The starting design is a 64-residue, two-helix minibinder against a Streptomyces protein of the nuclear transport factor 2 family. It sits on a mostly helical patch of the target that mixes greasy residues (A70, L85, A88, L89) with acidic ones (D66, D73, D80).

Target: MTTHSSRRNRPGRRAAVATALALAVGLGVSTQVSAQASVPAPARTATAAPQPVTGAQGQPLTRVADFYGAYIDAKGDYADPDATLAKALRAHYLTPDFATRLAAWENTNGADGVLRAQNVPTRWTVTDNGAVGMGHEVVVTLTFGSGTTAHTTKLFVLLERYNRVVDIQTTSSR

Starting design: QEEDDEDEEEQLIARLKRLIRVLEILIDYYERNGGDGPNPDELRALKRLLKRFRKRLERLKRRR

Here is the predicted structure of the unmutated complex.
């Protein structure tokens, strides 16, 4: 019954909440709590916003979850008045070329380019959307507001082969 | 209303703990990797932010 050779039956493919555990090197931000970015009252434990991310350091899904979770926390009620943490997160996760293009987009659109919005989401999830060339696409679903007026948007985050973000779009590259 | 305030405070504390952990990891990464990270002024700014968040966390914990 128990085989000795547990080749580590911990396979990493779970889109489960345990992703928090794989993250120490990738910022270590636990996605376990990310689903409840700052939902006031009905913060509920409801349908756990899926934390479908599990995996080893460096996985595309984990990389994006770490970035968005930390970024949303930094922009929320504890907004960094000089955007110090948000800027550091961009420098750490985005390629320099994309960071420049993002700033240009933000100048034109008057909104946060990582979130593609003027406000901060109350909930977020990430989902693997497969390989794109030598890189990978991850879908980030953001929820804004709460209750019956809540709405969601999807962002398509493109990673190059070393898992830095090279683009964030509103439509899939696939 | 009071229960809502307590829940918000608990969520605020949890968020602040996550932010502190992120700052610690980033600062440690940049100190170990020297030239890849922010310039010294930016690193000092991150350290000041970490200290501010730690003080705020302690204040929130004392009110419980």
């Amino acid at each position: 019954m128990t085989t000795h050779s547990s080749r580590r039956n911990r396979p990493g493919r779970r889109a489960a909440v345990a992703t928090a555990l794989a993250l120490a090197v990738g910022l270590g931000v636990s996605t376990q709590v990310s689903a409840q970015a700052s939902v006031p009252a009905p913060a509920r434990t409801a349908t756990a916003a899926p934390q479908p991310v599990t995996g080893a350091q460096g996985q595309p899904l984990t990389r994006v979850a770490d970035f968005y979770g930390a970024y949303i926390d930094a922009k929320g009620d504890y907004a960094d008045p000089d955007a110090t943490l948000a800027k550091a997160l961009r420098a750490h996760y985005l390629t320099p070329d994309f960071a420049t293009r993002l700033a240009a987009w933000e100048n034109t659109n008057g909104a946060d380019g990582v979130l593609r919005a003027q406000n901060v989401p109350t909930r977020w999830t990430v989902t693997d959307n497969g390989a794109v060339g030598m890189g990978h696409e991850v879908v980030v679903t953001l929820t804004f507001g709460s209750g019956t007026t809540a709405h969601t948007t999807k962002l398509f985050v493109l990673l190059e082969r070393y898992n830095r973000v090279v683009d964030i779009q509103t439509t899939s590259s696939r | 209303q009071e229960e809502d305030d307590e829940d918000e405070e608990e969520q605020l504390i949890a968020r602040l703990k996550r932010l502190i952990r992120v700052l610690e990891i980033l600062i440690d990464y940049y100190e170990r990797n020297g030239g890849d990270g922010p310039n010294p002024d930016e690193l000092r700014a991150l350290k000041r932010l970490l200290k501010r968040f730690r003080k705020r966390l302690e204040r929130l914990k004392r009110r419980r």

Helix 1 of the binder supplies most of the interface. Its L19, V22, L23 and L26 line up over the target's A70, L85 and L89, R15 and R18 form salt bridges with D73, and Y29 lies against H92. From helix 2, L46 covers T84, L85 and A88, while L49 rests on D80. Every structure and every outcome below is computed from models of the interface; nothing has been measured at the bench.

## Trial 1: E6R, A14V, L49Y

The three substitutions together are expected to help, and they become the template. Only position 49, on helix 2, touches the target. L49 rests on D80; Y49 still does, adds a hydrogen bond to D80 and reaches L85. A plausible reason is that tyrosine brings a polar group to an acidic residue while staying large enough for a greasy one. R6 and V14 make no steady contact, and the shared pose shift means that the gain can't be pinned on Y49 alone.

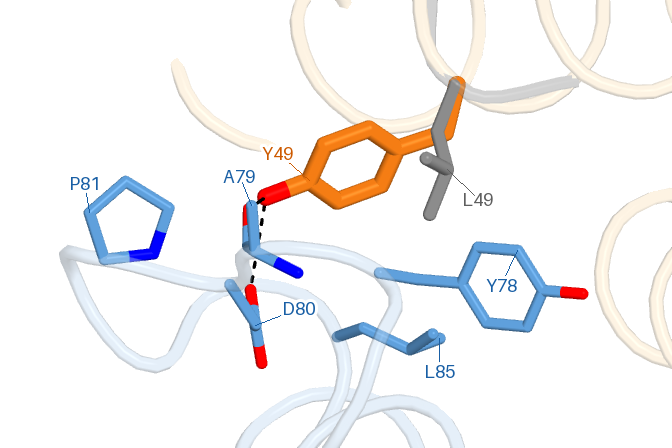
Close-up of L49Y, with the old side chain gray, the new one orange and target residues blue, including D80 and L85. Throughout, dashed lines are the polar contacts of just the one model drawn; the text follows the consensus of the predictions, so the two can differ.

## Trial 2: V14G, R15K, E42N

Predicted binding is weaker, so the template stays. On helix 1, K15 keeps a salt bridge with the target's D77 but no longer has the one R15 makes with D73. On helix 2, E42 pairs with K87 and touches T84; N42 keeps only T84. The loss of a charged partner for K87 may contribute. G14, like V14, has no steady contact.

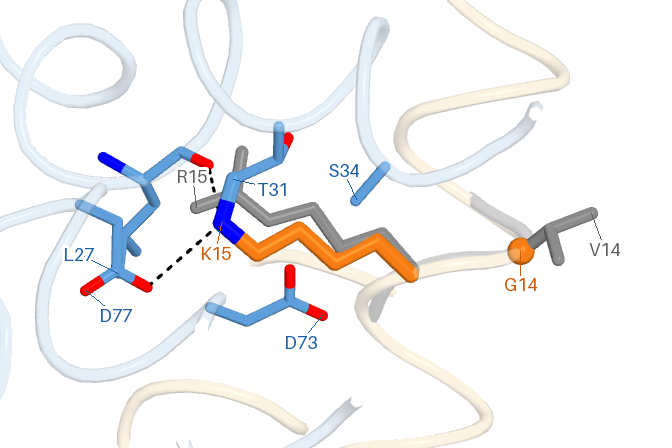
Close-up of R15K and V14G, with target residues D73 and D77 among those drawn.

## Trial 3: R15E, R18L, D36T

This combination is predicted to be severely damaging, and the template is kept. R15 forms salt bridges with the target's D73 and D77, and R18 lies against Q36, D66 and W124. With the substitutions, the model finds no placement it can trust, so there are no new contacts to read. Putting a negative charge at position 15, facing two aspartates, is a likely problem. Residue 36 is in the loop, away from the target.

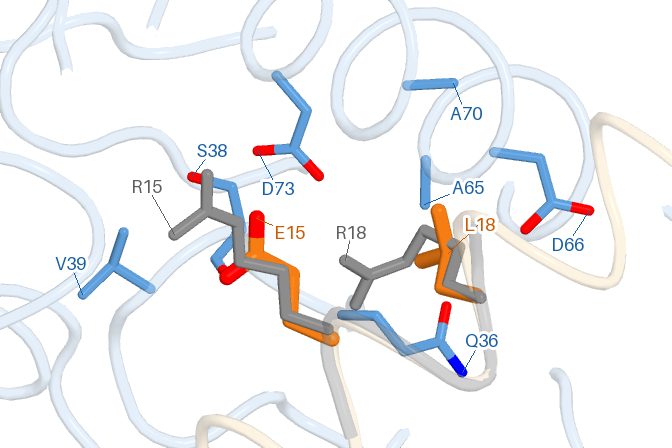
Close-up of R15E and R18L, near target residues D66, A70 and D73.

## Trial 4: V22I, L26V, R56N

The modelled interaction gets weaker, and the template doesn't change. On helix 1, I22 holds the same contacts with D66 and A70 as V22. V26 keeps H92 but loses the A88 and L89 contacts that L26 makes, probably because valine is smaller. Y30 gains a hydrogen bond from its side chain to the backbone of H92, which doesn't make up the difference. Position 56 has no steady contact before or after.

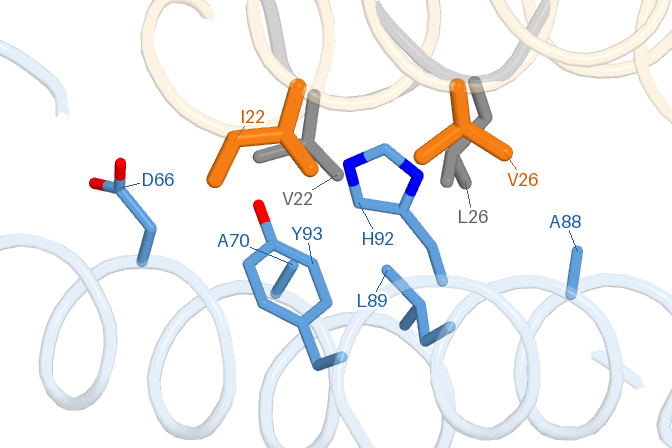
Close-up of L26V and V22I, with target residues A70, A88, L89 and H92 among those drawn.

## Trial 5: R15D, G37S, E42K, L46D

A large predicted loss follows, and the template stands. In the template, R15 pairs with D73 and D77, E42 pairs with K87, and L46 covers T84, L85 and A88. The variant has no dependable pose. Charge offers a reasonable explanation: D15 would face aspartates and K42 would face a lysine. The trial can't separate these from L46D, and G37 is a loop residue without steady contact.

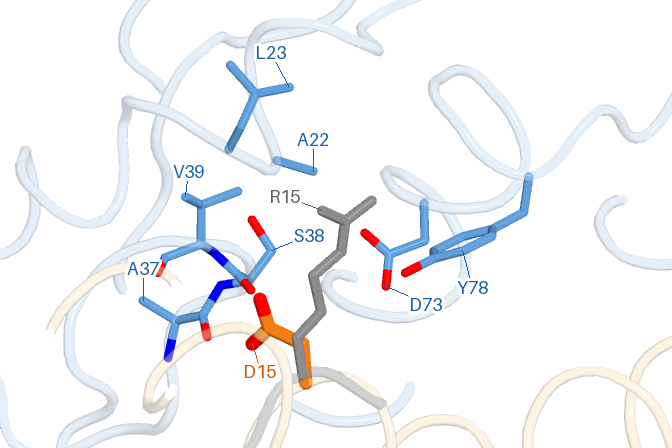
Close-up of R15D, with target residues D73 and Y78 among those drawn.

## Trial 6: Q11F, R15H, L19H

Predicted binding is much weaker, so none of these is carried forward. L19, in the middle of helix 1, sits on the target's A70, D73 and Y78, and R15 holds its two aspartates. The model can't place the variant reliably. Histidine is more polar than leucine, which may suit the greasy part of this site poorly. Q11 has no steady contact in the template.

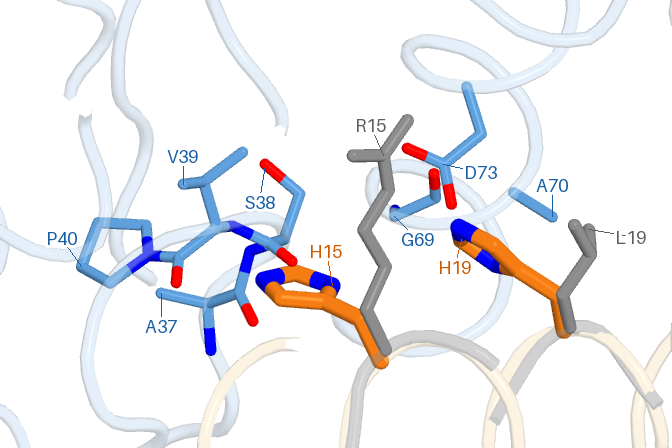
Close-up of R15H and L19H, with target residues A70 and D73 among those drawn.

## Trial 7: V14W, L19I, L46Y

The result is a steep predicted loss, and the template remains. L19I is a mild change in shape, while L46Y puts a bulkier, more polar side chain where L46 covers T84, L85 and A88. V14W adds a large aromatic at a position without steady contact. No trustworthy pose emerges, so the contacts can't say which substitution matters most.

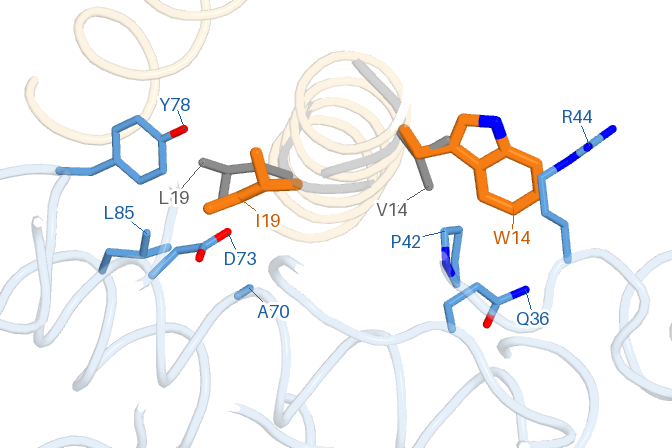
Close-up of L19I and V14W, with target residues A70, D73, Y78 and L85 among those drawn.

## Trial 8: L19E, V22A, L23Y

Together these are predicted to be very damaging; the template is retained. The binder settles into a different pose. There, E19 lies near D73, D77 and L85, with its negative charge close to that of D77, which is a likely source of strain. A22 gives up D66 and A70 for L85. Y23 hydrogen-bonds to D80 and rests on L85, where L23 makes only a light touch, yet this new contact doesn't rescue the design.

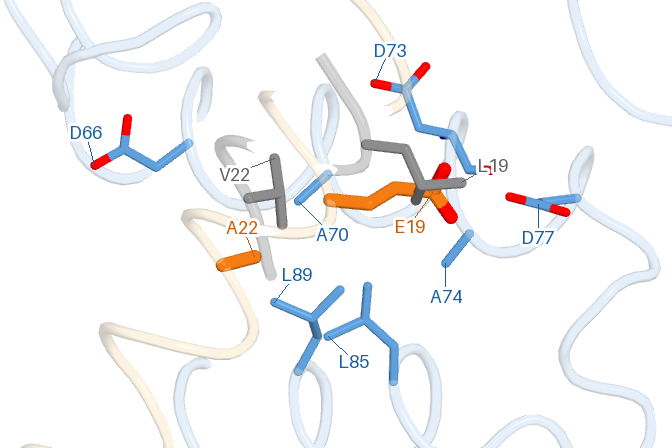
Close-up of L19E and V22A, with target residues A70, D73, D77 and L85 among those drawn.

## Trial 9: R21Q, L26S, L46K

Expect this set to hurt badly; the template is unchanged. R21 has a salt bridge with D66, L26 covers A88, L89 and H92, and L46 covers T84, L85 and A88. The model loses confidence in the pose altogether. Small, polar serine and charged lysine are both poor matches for greasy surroundings, which probably matters here, though R21Q also removes a charge.

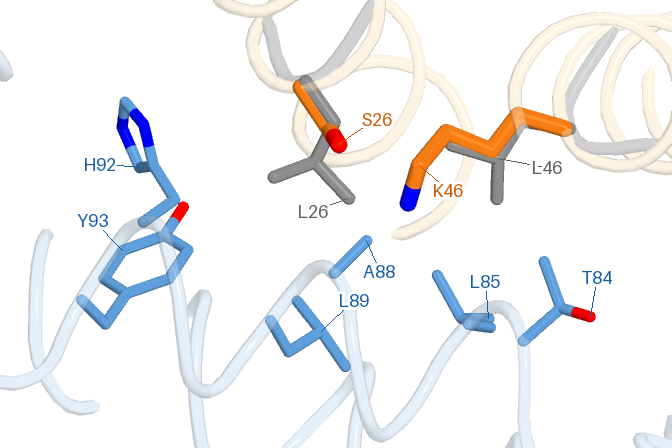
Close-up of L46K and L26S, with target residues L85, A88, L89 and H92 among those drawn.

## Trial 10: R15K, L19V, D36K, E42D

The predicted loss is large, and the template stays in place. Yet many contacts survive: K15 keeps both salt bridges, with D73 and D77, and D42 keeps the one with K87. V19 loses A70 and D42 loses T84, in line with their shorter side chains. K36 makes no steady contact. These modest changes don't fully explain so big a drop.

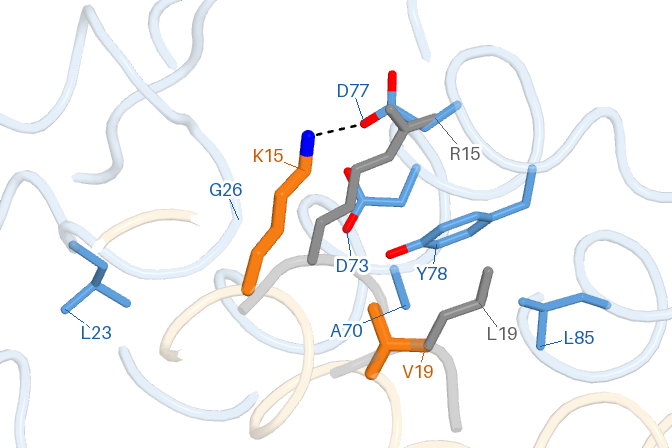
Close-up of R15K and L19V, with target residues A70, D73, D77 and Y78 among those drawn.

## Trial 11: Q11E, R15Q, A45E

This trio is predicted to be highly damaging, so the template holds. Q15 only grazes the target's A20 and D73, and both of R15's salt bridges are gone, as expected for an uncharged side chain. E45, on helix 2, gains firmer contact with T84, and L23 gains L85. Against that, R18 loses W124 and I25 loses H92. E11 does little more than brush L21.

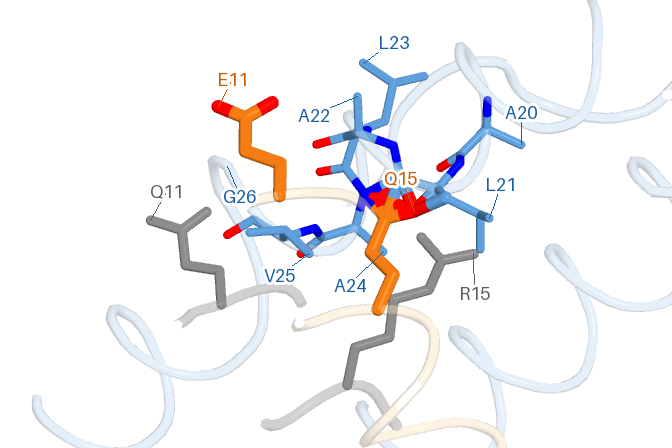
Close-up of R15Q and Q11E, with target residues A20 and L21 among those drawn.

## Trial 12: V14L, L19E, P38E, Y49F

Predicted binding falls sharply, and the template is kept. F49 lacks tyrosine's hydroxyl group; it loses the hydrogen bond to D80 and moves onto Y78. E19 now has its negative charge close to that of D73. Elsewhere, E42 loses its salt bridge with K87, and L46 loses T84. L14 barely meets P52, and E38 has no steady contact. The trial doesn't separate Y49F from L19E.

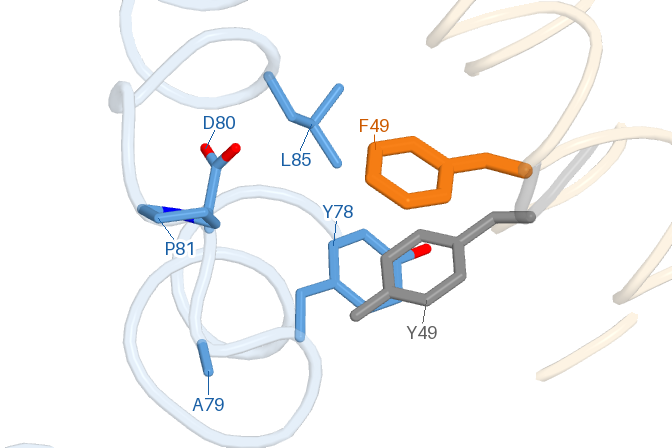
Close-up of Y49F, with target residues Y78, D80 and L85 among those drawn.

## Trial 13: R18D, L26I, F53Y, R56E

The set is predicted to be tolerated, with no clear change, so the template remains. I26 holds the same three residues as L26. D18 loses Q36, D66 and W124, while Y53 trades F53's contact with Y78 for slight ones with A79 and L85. Position 56 stays clear of the target. The contacts don't explain why these losses cost so little.

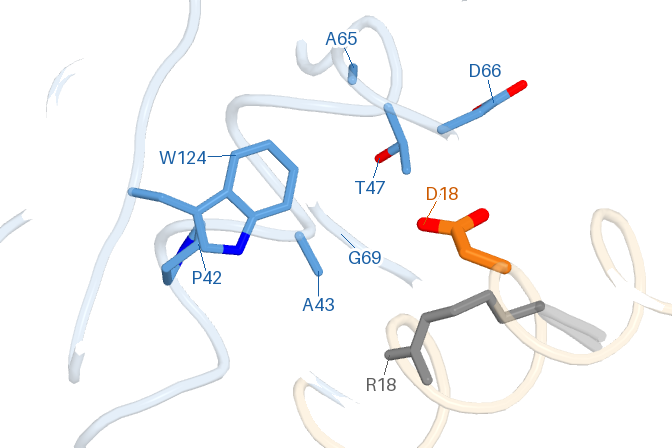
Close-up of R18D, with target residues D66, G69 and W124 among those drawn.

## Trial 14: Q11I, Y29D, L60V, R62A

A predicted gain: all four substitutions join the template. Position 29, near the end of helix 1, is the only one of them in steady contact. Y29 lies against H92; D29 does too, and adds a hydrogen bond to it, perhaps because the smaller acidic side chain suits this polar neighbor. R18 also picks up G69 as the pose shifts. No variant isolates Y29D, so its share of the gain is unproven.

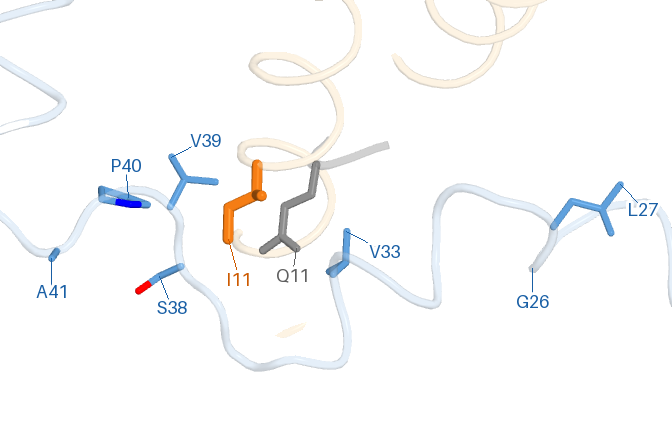
Close-up of Q11I, with target residues V39 and P40 among those drawn.

## Trial 15: R15F, R18V, V22N, I25T

The modelled interaction gets far weaker, leaving the template as it was. R15 pairs with D73, R18 rests on D66, G69 and W124, V22 on D66 and A70, and I25 on H92. With all four replaced, no reliable pose is found. F15 can't offer D73 a positive charge, a probable part of the loss.

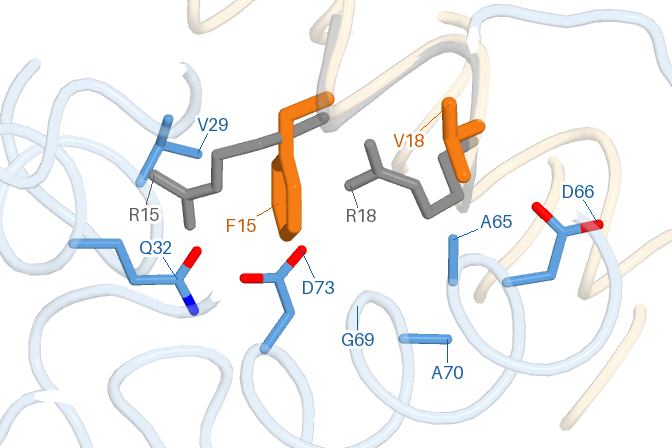
Close-up of R15F and R18V, with target residues D66, G69, D73 and W124's neighbor A70 among those drawn.

## Trial 16: R18P, L19I, L23V, F53Y

These substitutions are expected to hurt, and the template stays. I19 keeps A70 and D73, V23 touches L85 as lightly as L23 does, and P18 only skims D66. Y53 gains a hydrogen bond to D73, and R56 a salt bridge with D77. R21, however, loses its salt bridge with D66, and that lost charge pairing may outweigh the gains.

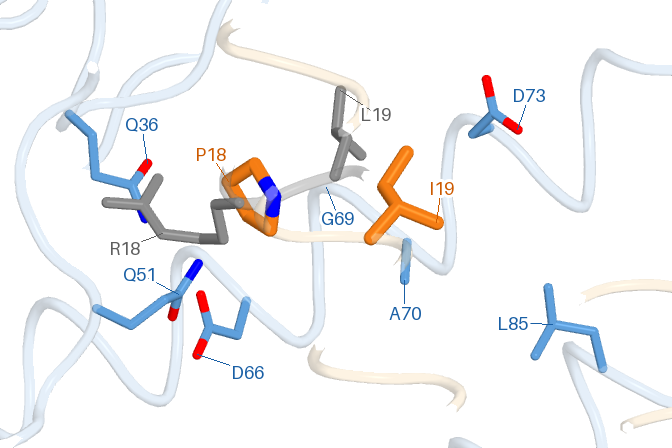
Close-up of L19I and R18P, with target residues D66, A70 and D73 among those drawn.

## Trial 17: L26I, N39E, Y49L, F53K

Predicted binding is weaker; the template is unchanged. L49 still covers L85 but, being nonpolar, can't replace Y49's hydrogen bond to D80. K53 swaps F53's contact with Y78 for a salt bridge with D77, and R52 gains one with D80. D29 loses its hydrogen bond to H92. I26 keeps L26's contacts, and E39 makes none.

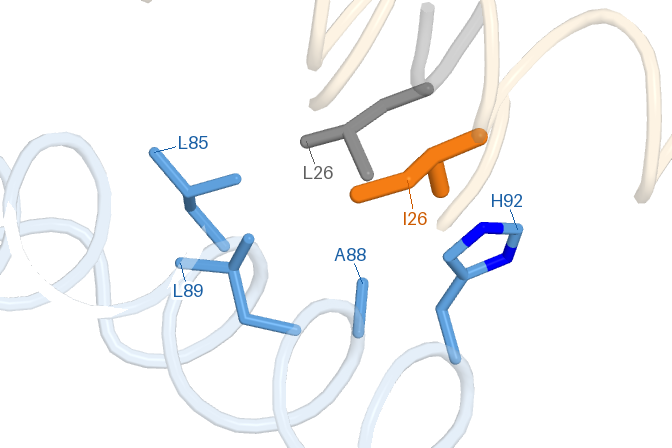
Close-up of L26I, with target residues L85, A88, L89 and H92.

## Trial 18: R15K, D29F, Y30M, F53K

A predicted loss again, so nothing is carried forward. K15 keeps the salt bridge with D73. F29 stays against H92 but drops the hydrogen bond, as a nonpolar side chain must. K53 gains salt bridges with D77 and D80 but gives up Y78, and R18 loses D66 and G69. M30 has no steady contact.

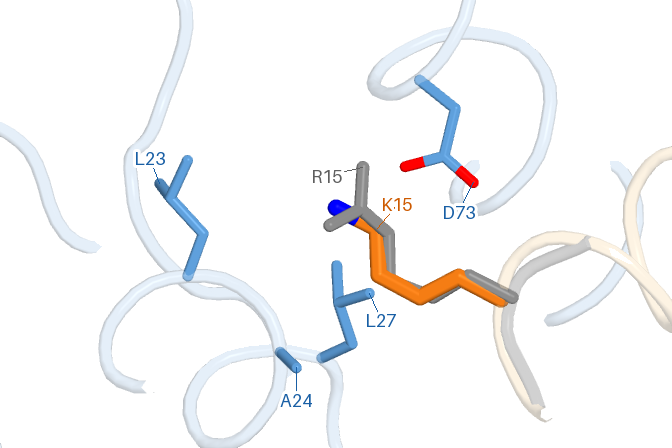
Close-up of R15K, with target residues L27 and D73 among those drawn.

## Trial 19: R15K, L23A, L26I

This combination is predicted to be strongly damaging, and the template stands. K15 rests on D73 but forms its salt bridge with D77. A23, smaller than leucine, no longer reaches L85. I26 repeats L26's contacts, while R18 loses D66, I25 loses H92 and L46 loses L85. The weaker greasy contact around L85 may contribute.

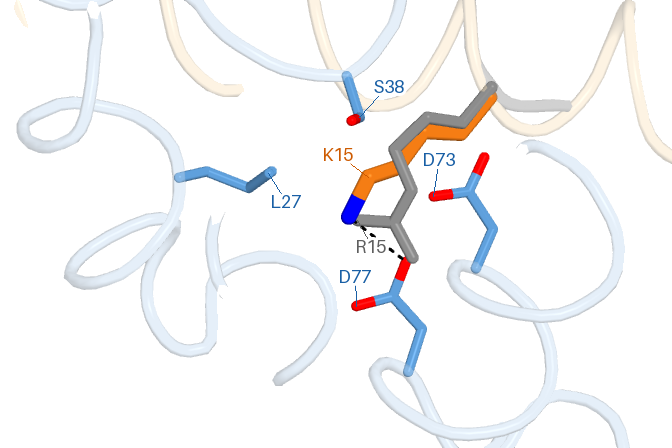
Close-up of R15K, with target residues D73 and D77 among those drawn.

## The best design

The template from trial 14 finishes as the best design. It differs from the start by E6R, Q11I, A14V, Y29D, L49Y, L60V and R62A, and its predicted interface is confident.

Final design: QEEDDRDEEEILIVRLKRLIRVLEILIDDYERNGGDGPNPDELRALKRYLKRFRKRLERVKARR

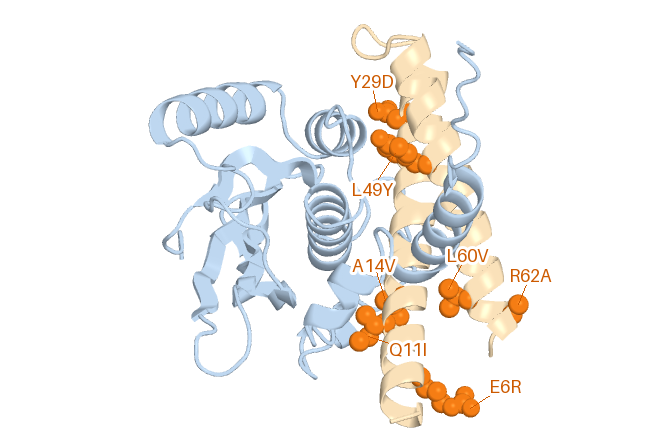
The whole final complex, with the target pale blue, the binder pale orange and the side chains that differ from the start shown as orange spheres.

## What this target wants from a binder

The predictions favor a greasy stripe flanked by well-placed charges. On helix 1, leucine at 19 and 26 and valine at 22 serve A70, A88 and L89; polar or charged replacements at these positions appear only in trials with large losses. Isoleucine at 26 keeps the contacts, but its trials range from neutral to strongly damaging. On helix 2, L46 covers T84, L85 and A88, and every trial that replaces it fares far worse.

Arginine is the favored choice at 15, facing D73. Lysine can keep a salt bridge there, yet each trial containing it loses ground, and acidic, neutral or aromatic replacements come with large losses. R21 pairs with D66. R18 is less clear-cut, since R18D sits in a tolerated set.

Tyrosine at 49 combines a hydrogen bond to D80 with cover for L85, and aspartate at 29 suits H92. At 53, phenylalanine on Y78 looks preferable to lysine, despite lysine's new salt bridges, while tyrosine gives mixed results. Above all, avoid negative charge near D73 and D77. Because the substitutions always came in groups, these are leanings rather than proven single effects.